Researcher: The target is a DUF3224 domain-containing protein from Streptomyces: MANLHLKTLKCIETEDWVGNDDPKLAVNGQNILLPSMGGGQKYAIDEYHAFDGEVTITLHEADGLPGDRSDLLGSHTLTEEGSGILNFTKDGANYQLSYTLTRS

The starting antibody Fv, numbered sequentially along its heavy (H:) and light (L:) chains, is: VH: EVQLQQSGAELVRPGASVKLSCTTSGFNFERLVVHWVKQRPEQGLEWIGRLKLRSGVTKYDPKFQGKATITVDTSSNTAYLHLSSLTSEDTAVYYCDGYDLQLEKQYWGPGTSVTVSS VL: DIVMTQSPSSLTVTTGEKVTMTCKSSQSLLDEEFGENYLTWYQQKPGQSPKLLIYWASTRDSGVPDRFTGSGSGTDFTLSISGVQAEDLAVYYCQNYLKGLATFGAGTKLELK

Backbone model:
């Protein structure tokens, strides 16, 4: 049994470099709705997600069609304990997600 | 209750412009996206574009650039489709649909008929 | 741009029969990183607005009867209806969504004898 602590998402640069994005974060496919974000903004997530084995974290720009995941900004699969920052930089975006992963 | 209400049928002359409305209610507007879809008589569906209601951000199919403009009035939660320089090819039913980004549910309006006639 | 080709353009069948229709995309709709296809099926009954039926090529939307089955991957997709019922009289559209743009196929009209 492992636990992922999602701490803070920081938007350094939006996908289009102007205006705000509507980011959608997913943990093993489970969505976390985030506010609209622009460059320089931070959002405290502060959520704990239990899992077995590995965990996959994805960030998408939400476009609002059924099943749409086509604007992927990045994907990370974690297994090791520790703390760090995940970078999401696809298509000109730049987001940083701080986290801690613990195993019991 | 979630609802999309669309404006009434339009009969217009070639070369004119028209503004169609899609008034939304019962949604969480922070996560609502409105799409516009065209359906000509005896033809299929064509996606025009979408607008994210809160931010006003739009995206269009390239073939509707210059023909269609999607706007929003956030005070009334109403999306608009503006069609310019109308021709007989613009005679169609125009649907709006609303999509909730968190619930991942889609809701369709009843459509607005536009007839371009000389 | 992506071309979506549906066939046949129309079908006439009797209730209880199995129906199969196809949708072909000019480009692959498979997302290699996500592992799903960006292919959606819509149903439009006479006089009604379209209704979401299937997304990701094979996932039924909530409340859609299990007689509707979507399959296929890449460029070739199929919608099947086992045991067609009277309320299935409709036009069926496939749609892709790729890189923020959406395109519908021309539709397959299902008629009952």
């Amino acid at each position: 049994m492992a636990n992922l602590h999602l701490k803070t998402l920081k938007c350094i640069e939006t996908e289009d470099w102007v205006g705000n994005d509507d980011p959608k974060l997913a943990v093993n496919g489970q969505n976390i709705l985030l506010p609209s974000m622009g460059g320089g903004q931070k959002y405290a997530i502060d959520e704990y997600h239990a899992f077995d084995g590995e965990v996959t974290i994805t960030l998408h720009e939400a476009d609002g069609l059924p099943g749409d995941r086509s604007d992927l900004l990045g994907s990370h699969t974690l297994t090791e304990e520790g703390s760090g920052i995940l970078n999401f930089t696809k298509d000109g975006a730049n987001y940083q997600l701080s986290y801690t992963l613990t195993r019991s | 209750e979630v609802q999309l209400q669309q404006s009434g049928a339009e009969l217009v002359r070639p070369g004119a412009s028209v503004k169609l409305s899609c008034t939304t209610s019962g949604f969480n507007f922070e996560r609502l996206v409105v799409h516009w879809v065209k359906q000509r008589p005896e033809q299929g569906l064509e996606w025009i574009g979408r607008l994210k209601l809160r931010s006003g951000v739009t995206k269009y199919d390239p073939k509707f650039q210059g023909k269609a403009t999607i706007t929003v009035d956030t005070s009334s939660n109403t999306a608009y489709l503006h069609l310019s320089s109308l021709t007989s090819e613009d005679t169609a039913v125009y649907y709006c649909d609303g999509y909730d980004l968190q619930l991942e549910k889609q809701y369709w309006g009843p459509g607005t008929s536009v007839t371009v006639s000389s | 741009d992506i071309v979506m080709t549906q066939s046949p353009s129309s079908l006439t069948v009797t209730t209880g029969e199995k129906v199969t229709m196809t949708c072909k995309s000019s480009q692959s709709l498979l997302d290699e990183e996500f592992g799903e296809n960006y292919l959606t099926w819509y149903q439009q009954k006479p006089g009604q607005s379209p209704k979401l039926l299937i997304y990701w090529a094979s996932t039924r939307d909530s409340g859609v009867p299990d007689r509707f089955t979507g399959s296929g991957s890449g460029t070739d997709f199929t919608l099947s209806i086992s045991g067609v019922q009277a309320e299935d009289l409709a036009v069926y559209y496939c749609q892709n969504y790729l890189k923020g743009l959406a395109t519908f196929g021309a539709g397959t009209k299902l008629e009952l004898k």

Modeller: Every structure and effect on binding here comes from computation, not experiment.

Researcher: Does swapping L: Y to W at position 38 leave binding intact?

Modeller: No, it is predicted to impair binding. L:Y38 rests against target R69 and S70 and hydrogen-bonds to their backbone. Tryptophan is bulkier and lacks the hydroxyl, but the variant has no reliable pose to show what matters. The starting design remains the current lead.

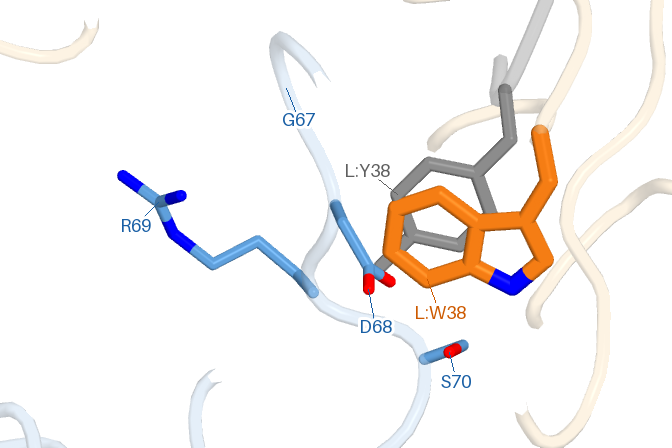
L: Y to W at position 38 beside target G67 to S70, with the old side chain gray, the new orange and the target blue. Each close-up shows one of several predicted models, with close polar atoms joined by dashes; the text follows the consensus of the predictions, so the two can differ.

Researcher: How do you rate L: F to W at position 34, Y to V at 97 and L to F at 98 for affinity?

Modeller: Positive, by prediction, and all three carry forward. L:W34 lies against target T58 and L72, where phenylalanine met R69. L:V97 gives up hydrogen bonds to target D63 and D68 but still touches L65 and D68. L:F98 meets target S70 more fully, and the L:G100 backbone gains a bond to D68. Better packing may outweigh the lost bonds, though no swap is isolated.

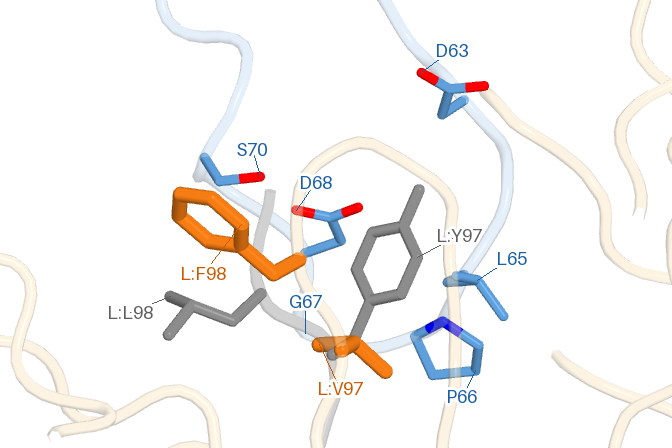
L: Y to V at position 97 and L to F at 98, near target D63, L65, D68 and S70.

Researcher: Do L: E to D at position 33, Y to D at 38 and G to R at 100 give better affinity than the current lead has?

Modeller: No, far poorer predicted affinity. In the lead, L:E33 pairs with target K90, L:Y38 holds R69 and S70, and L:G100 bonds to D68. The variant cannot be placed confidently, so the cause stays open.

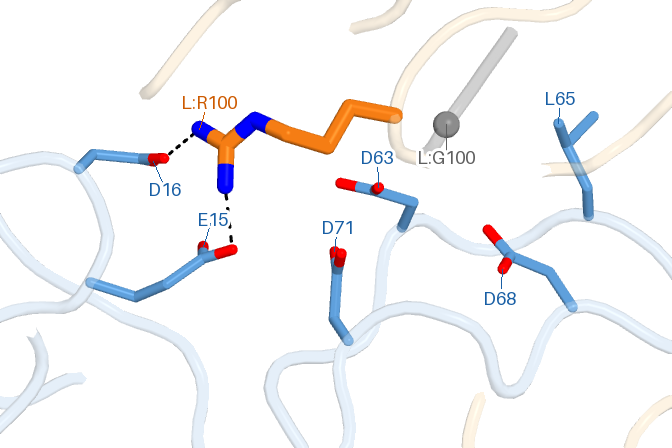
L: G to R at position 100, near target E15, D16, D68 and D71.

Researcher: Is L: K to H at position 99 an improvement or a regression?

Modeller: A regression in modelled binding. L:K99 forms salt bridges with target D71 and D91. Histidine hydrogen-bonds to S70 and D71 but makes neither bridge, suggesting this acidic patch prefers a long, positive side chain.

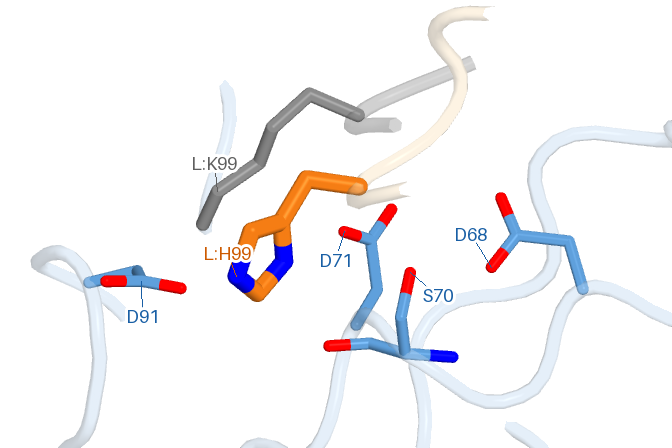
L: K to H at position 99, near target S70, D71 and D91.

Researcher: If the current lead took L: Y to W at position 38, would it lose grip?

Modeller: No, its grip is expected to tighten, and the swap is kept. L:W38 stays against target R69 and S70 without tyrosine's hydrogen bonds, while L:E33 gains contact with L72 and the L:K99 backbone bonds to D68. The same swap hurts in round one, so the round two changes probably help accommodate the larger ring.

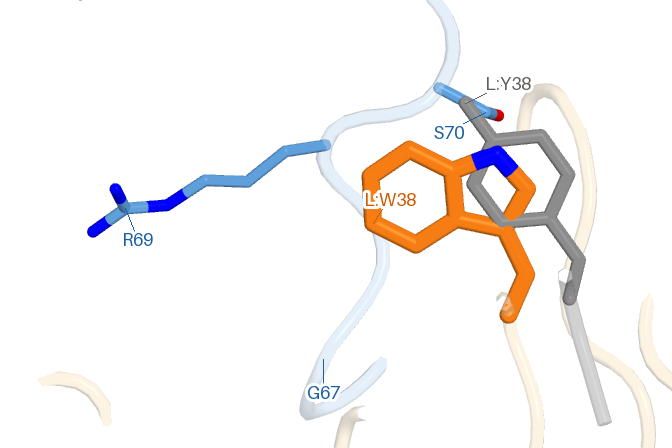
L: Y to W at position 38, near target G67, R69 and S70.

Researcher: Do H: E to V at position 104 and L: F to P at 98 leave binding intact?

Modeller: No, they severely impair predicted binding. In the lead, H:E104 pairs with target K24 and R69, and L:F98 covers S70. Valine removes the charge and proline constrains the backbone. Either might hurt, but no dependable pose emerges.

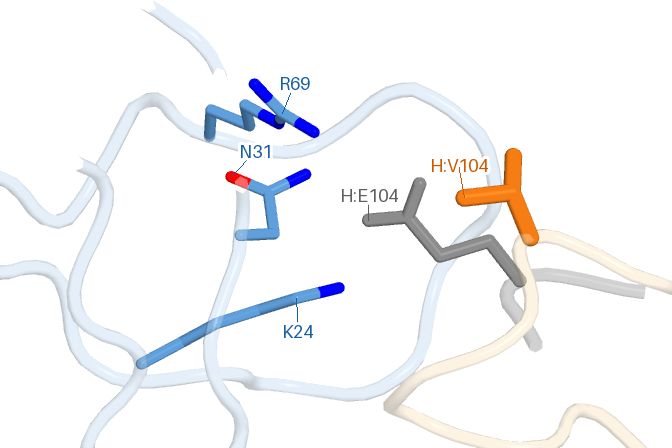
H: E to V at position 104, laid onto the earlier design's pose near target K24, N31 and R69.

Researcher: How do you rate L: E to F at position 33 with W to N at 56?

Modeller: Positive for computed affinity, making this the current lead. L:F33 trades a salt bridge with target K90 for broader packing across T58, L72 and S75, an uncharged patch that plausibly suits a ring. L:N56 keeps the bond to the target G67 backbone but leaves R69, which now pairs with L:E36. The swaps share the credit.

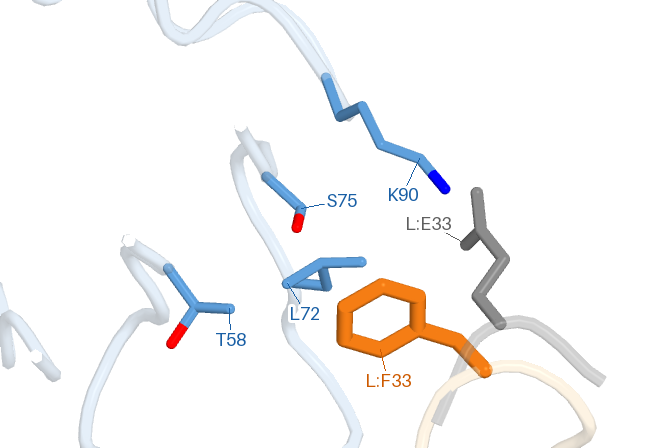
L: E to F at position 33, near target T58, L72, S75 and K90.

Researcher: Does H: Q to E at position 102 give better affinity?

Modeller: No, about equal predicted affinity, so H:Q102 stays. These similarly shaped side chains both lean on target L33, and the added charge finds no partner.

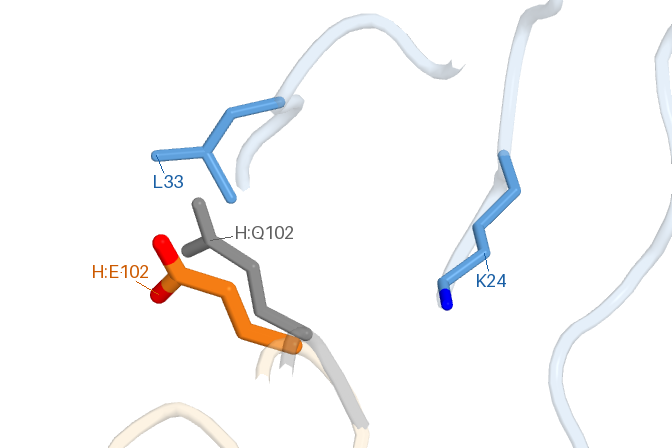
H: Q to E at position 102, near target K24 and L33.

Researcher: Is L: G to R at position 100 with A to G at 102 an improvement or a regression?

Modeller: A large predicted regression. L:R100 gains salt bridges with target E15, D16 and D71, yet glycine's backbone bond to D68 goes, as does L:K99's hold on S70. L:G102 only grazes target L65, which alanine sits against. Close loop fit may matter more here than extra charge pairs.

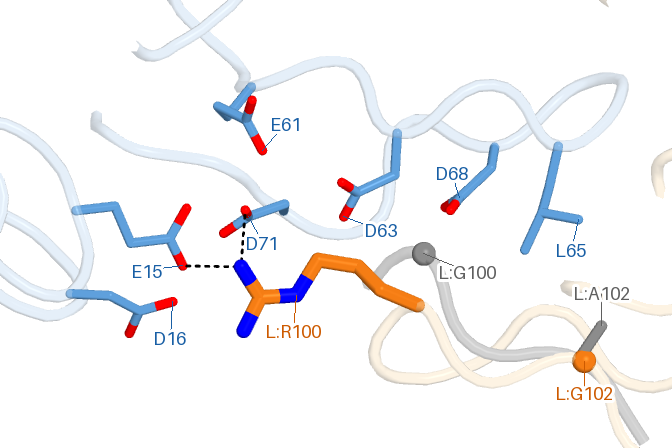
L: G to R at position 100 and A to G at 102, near target E15, D16, L65, D68 and D71.

Researcher: With H: E to W at position 104 and L: W to Y at 34, would the binder lose grip?

Modeller: Yes, its modelled grip loosens sharply. Tryptophan cannot replace H:E104's salt bridge with target K24, and tyrosine may not match L:W34's reach across T58, R69 and L72. Without a trustworthy pose, both explanations are tentative.

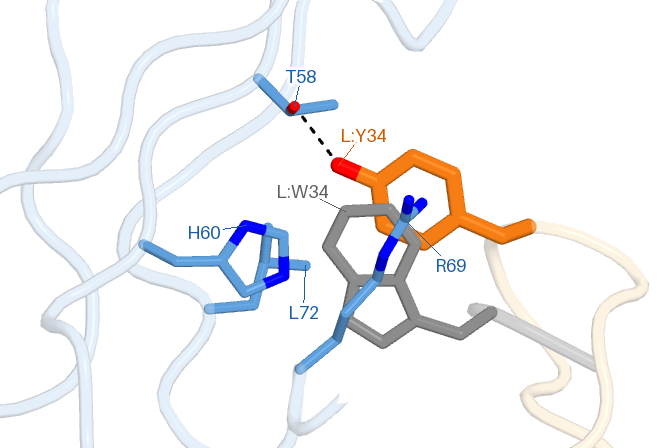
L: W to Y at position 34, near target T58, H60, R69 and L72.

Researcher: Do H: L to F at position 101 and L: E to L at 36 leave binding intact?

Modeller: No, they impair computed binding. H:F101 keeps leucine's contacts with target D22, K24 and A62. L:L36 loses glutamate's salt bridge with target R69, which seems the likelier cause, though the swaps come together.

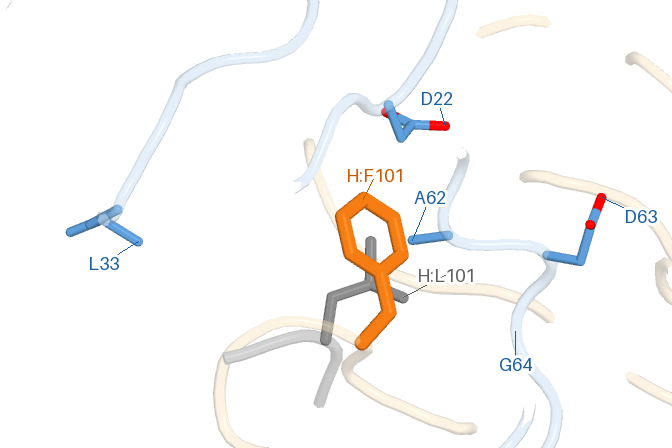
H: L to F at position 101, near target D22, L33 and A62.

Researcher: How do you rate H: K to H at position 52, H: L to M at 101 and L: K to S at 99?

Modeller: Strongly negative for expected affinity. In the lead, H:K52 pairs with target D22 and E61, H:L101 touches D22 and A62, and L:K99 pairs with D91. Removing both lysines from an acidic surface is plausibly costly, but the variant's placement is uncertain.

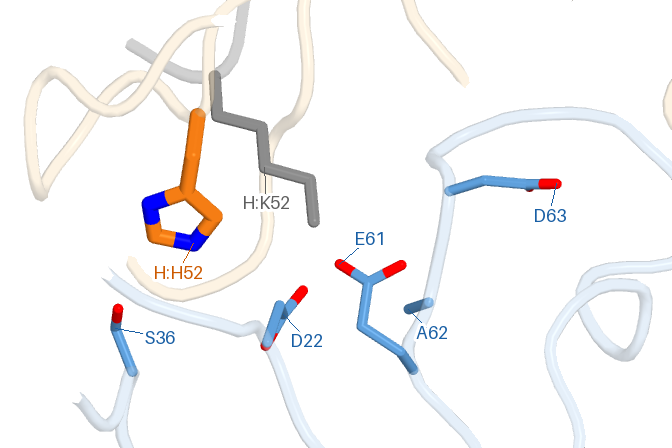
H: K to H at position 52, near target D22, E61 and A62.

Researcher: Do H: Y to M at position 99, H: L to V at 101 and L: K to Y at 99 give better affinity?

Modeller: No, much poorer predicted affinity. H:M99 covers target G64 to P66 as tyrosine does, but the shorter H:V101 misses D22. L:Y99 loses the bridge to target D91, and both it and L:G100 lose backbone bonds to D68. These losses may add up.

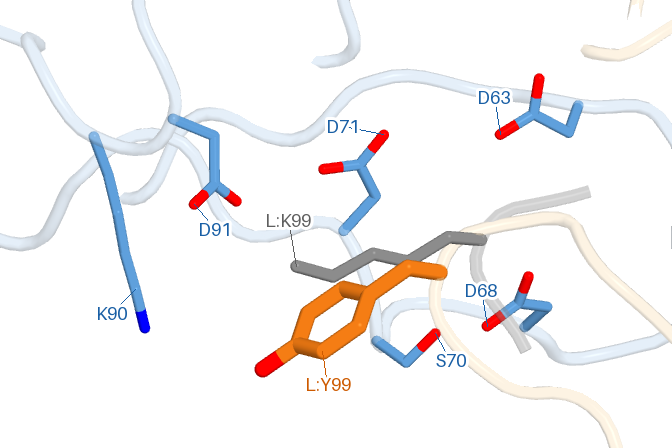
L: K to Y at position 99, near target D68, S70, D71 and D91.

Researcher: Are H: R to Y at position 50, H: L to S at 101 and L: V to L at 97 an improvement or a regression?

Modeller: A steep regression in modelled binding. Tyrosine cannot reproduce H:R50's salt bridge with target D63, serine offers less surface to D22 and A62, and leucine adds bulk beside target L65 and D68. No reliable structure separates these possibilities.

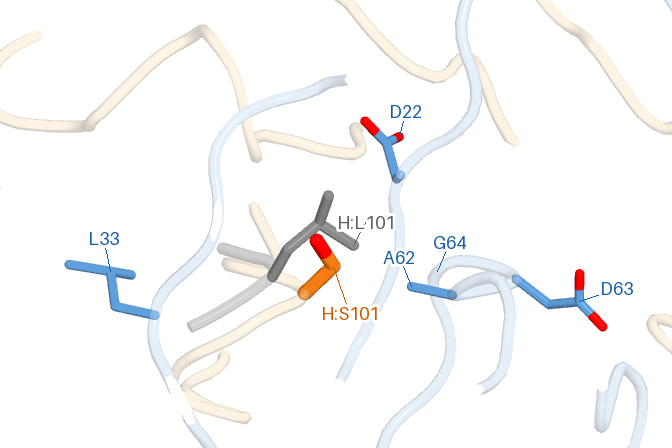
H: L to S at position 101, near target D22, L33 and A62.

Researcher: With L: V to D at position 97, would the binder lose grip?

Modeller: Yes, its grip is predicted to loosen greatly. L:D97 touches target L65 and D68 as valine does, but puts a negative charge beside a hydrophobic residue and another acid. Repulsion is a likely cause, and H:K59 also loses its bridge to target D63.

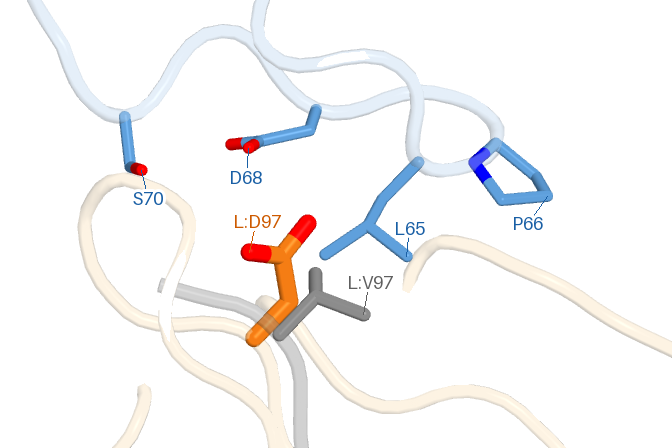
L: V to D at position 97, near target L65 and D68.

Researcher: Which design comes out best?

Modeller: The round seven lead, carrying L:F33, L:W34, L:W38, L:N56, L:V97 and L:F98. It is predicted to bind far better than the start, with moderate confidence in its interface. Its sequence is: VH: EVQLQQSGAELVRPGASVKLSCTTSGFNFERLVVHWVKQRPEQGLEWIGRLKLRSGVTKYDPKFQGKATITVDTSSNTAYLHLSSLTSEDTAVYYCDGYDLQLEKQYWGPGTSVTVSS VL: DIVMTQSPSSLTVTTGEKVTMTCKSSQSLLDEFWGENWLTWYQQKPGQSPKLLIYNASTRDSGVPDRFTGSGSGTDFTLSISGVQAEDLAVYYCQNVFKGLATFGAGTKLELK

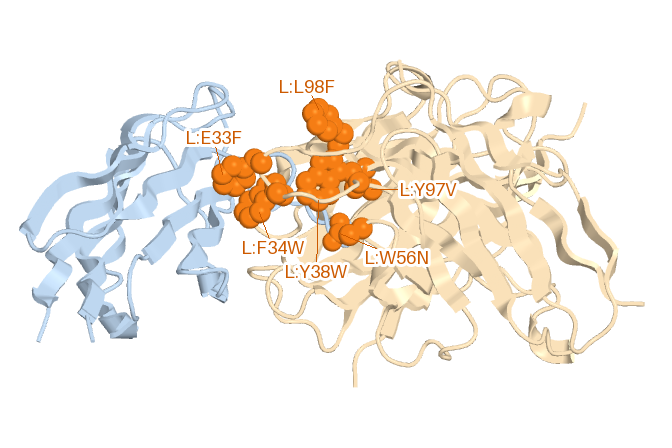
The final complex, with the target pale blue, the binder pale orange and side chains changed from the start as orange spheres.

Researcher: What does this target want from a binder?

Modeller: The predictions favor a close fit around the target loop from A62 to L72. Aromatics at L:F33, L:W34, L:W38 and L:F98 supply packing, though the benefit of L:W38 depends on its surroundings. Uncharged L:V97, L:A102 and H:Y99 meet target L65, while small L:G100 offers its backbone to D68.

They also favor complementary charges: H:R50 and H:K59 at target D63, H:K52 at D22 and E61, L:K99 at D91, H:E104 at K24 and L:E36 at R69.

Single swaps argue against an acid replacing L:V97 or histidine replacing L:K99. Combined swaps suggest, less directly, avoiding bulk at L:G100, proline at L:F98 and the loss of those charge pairs.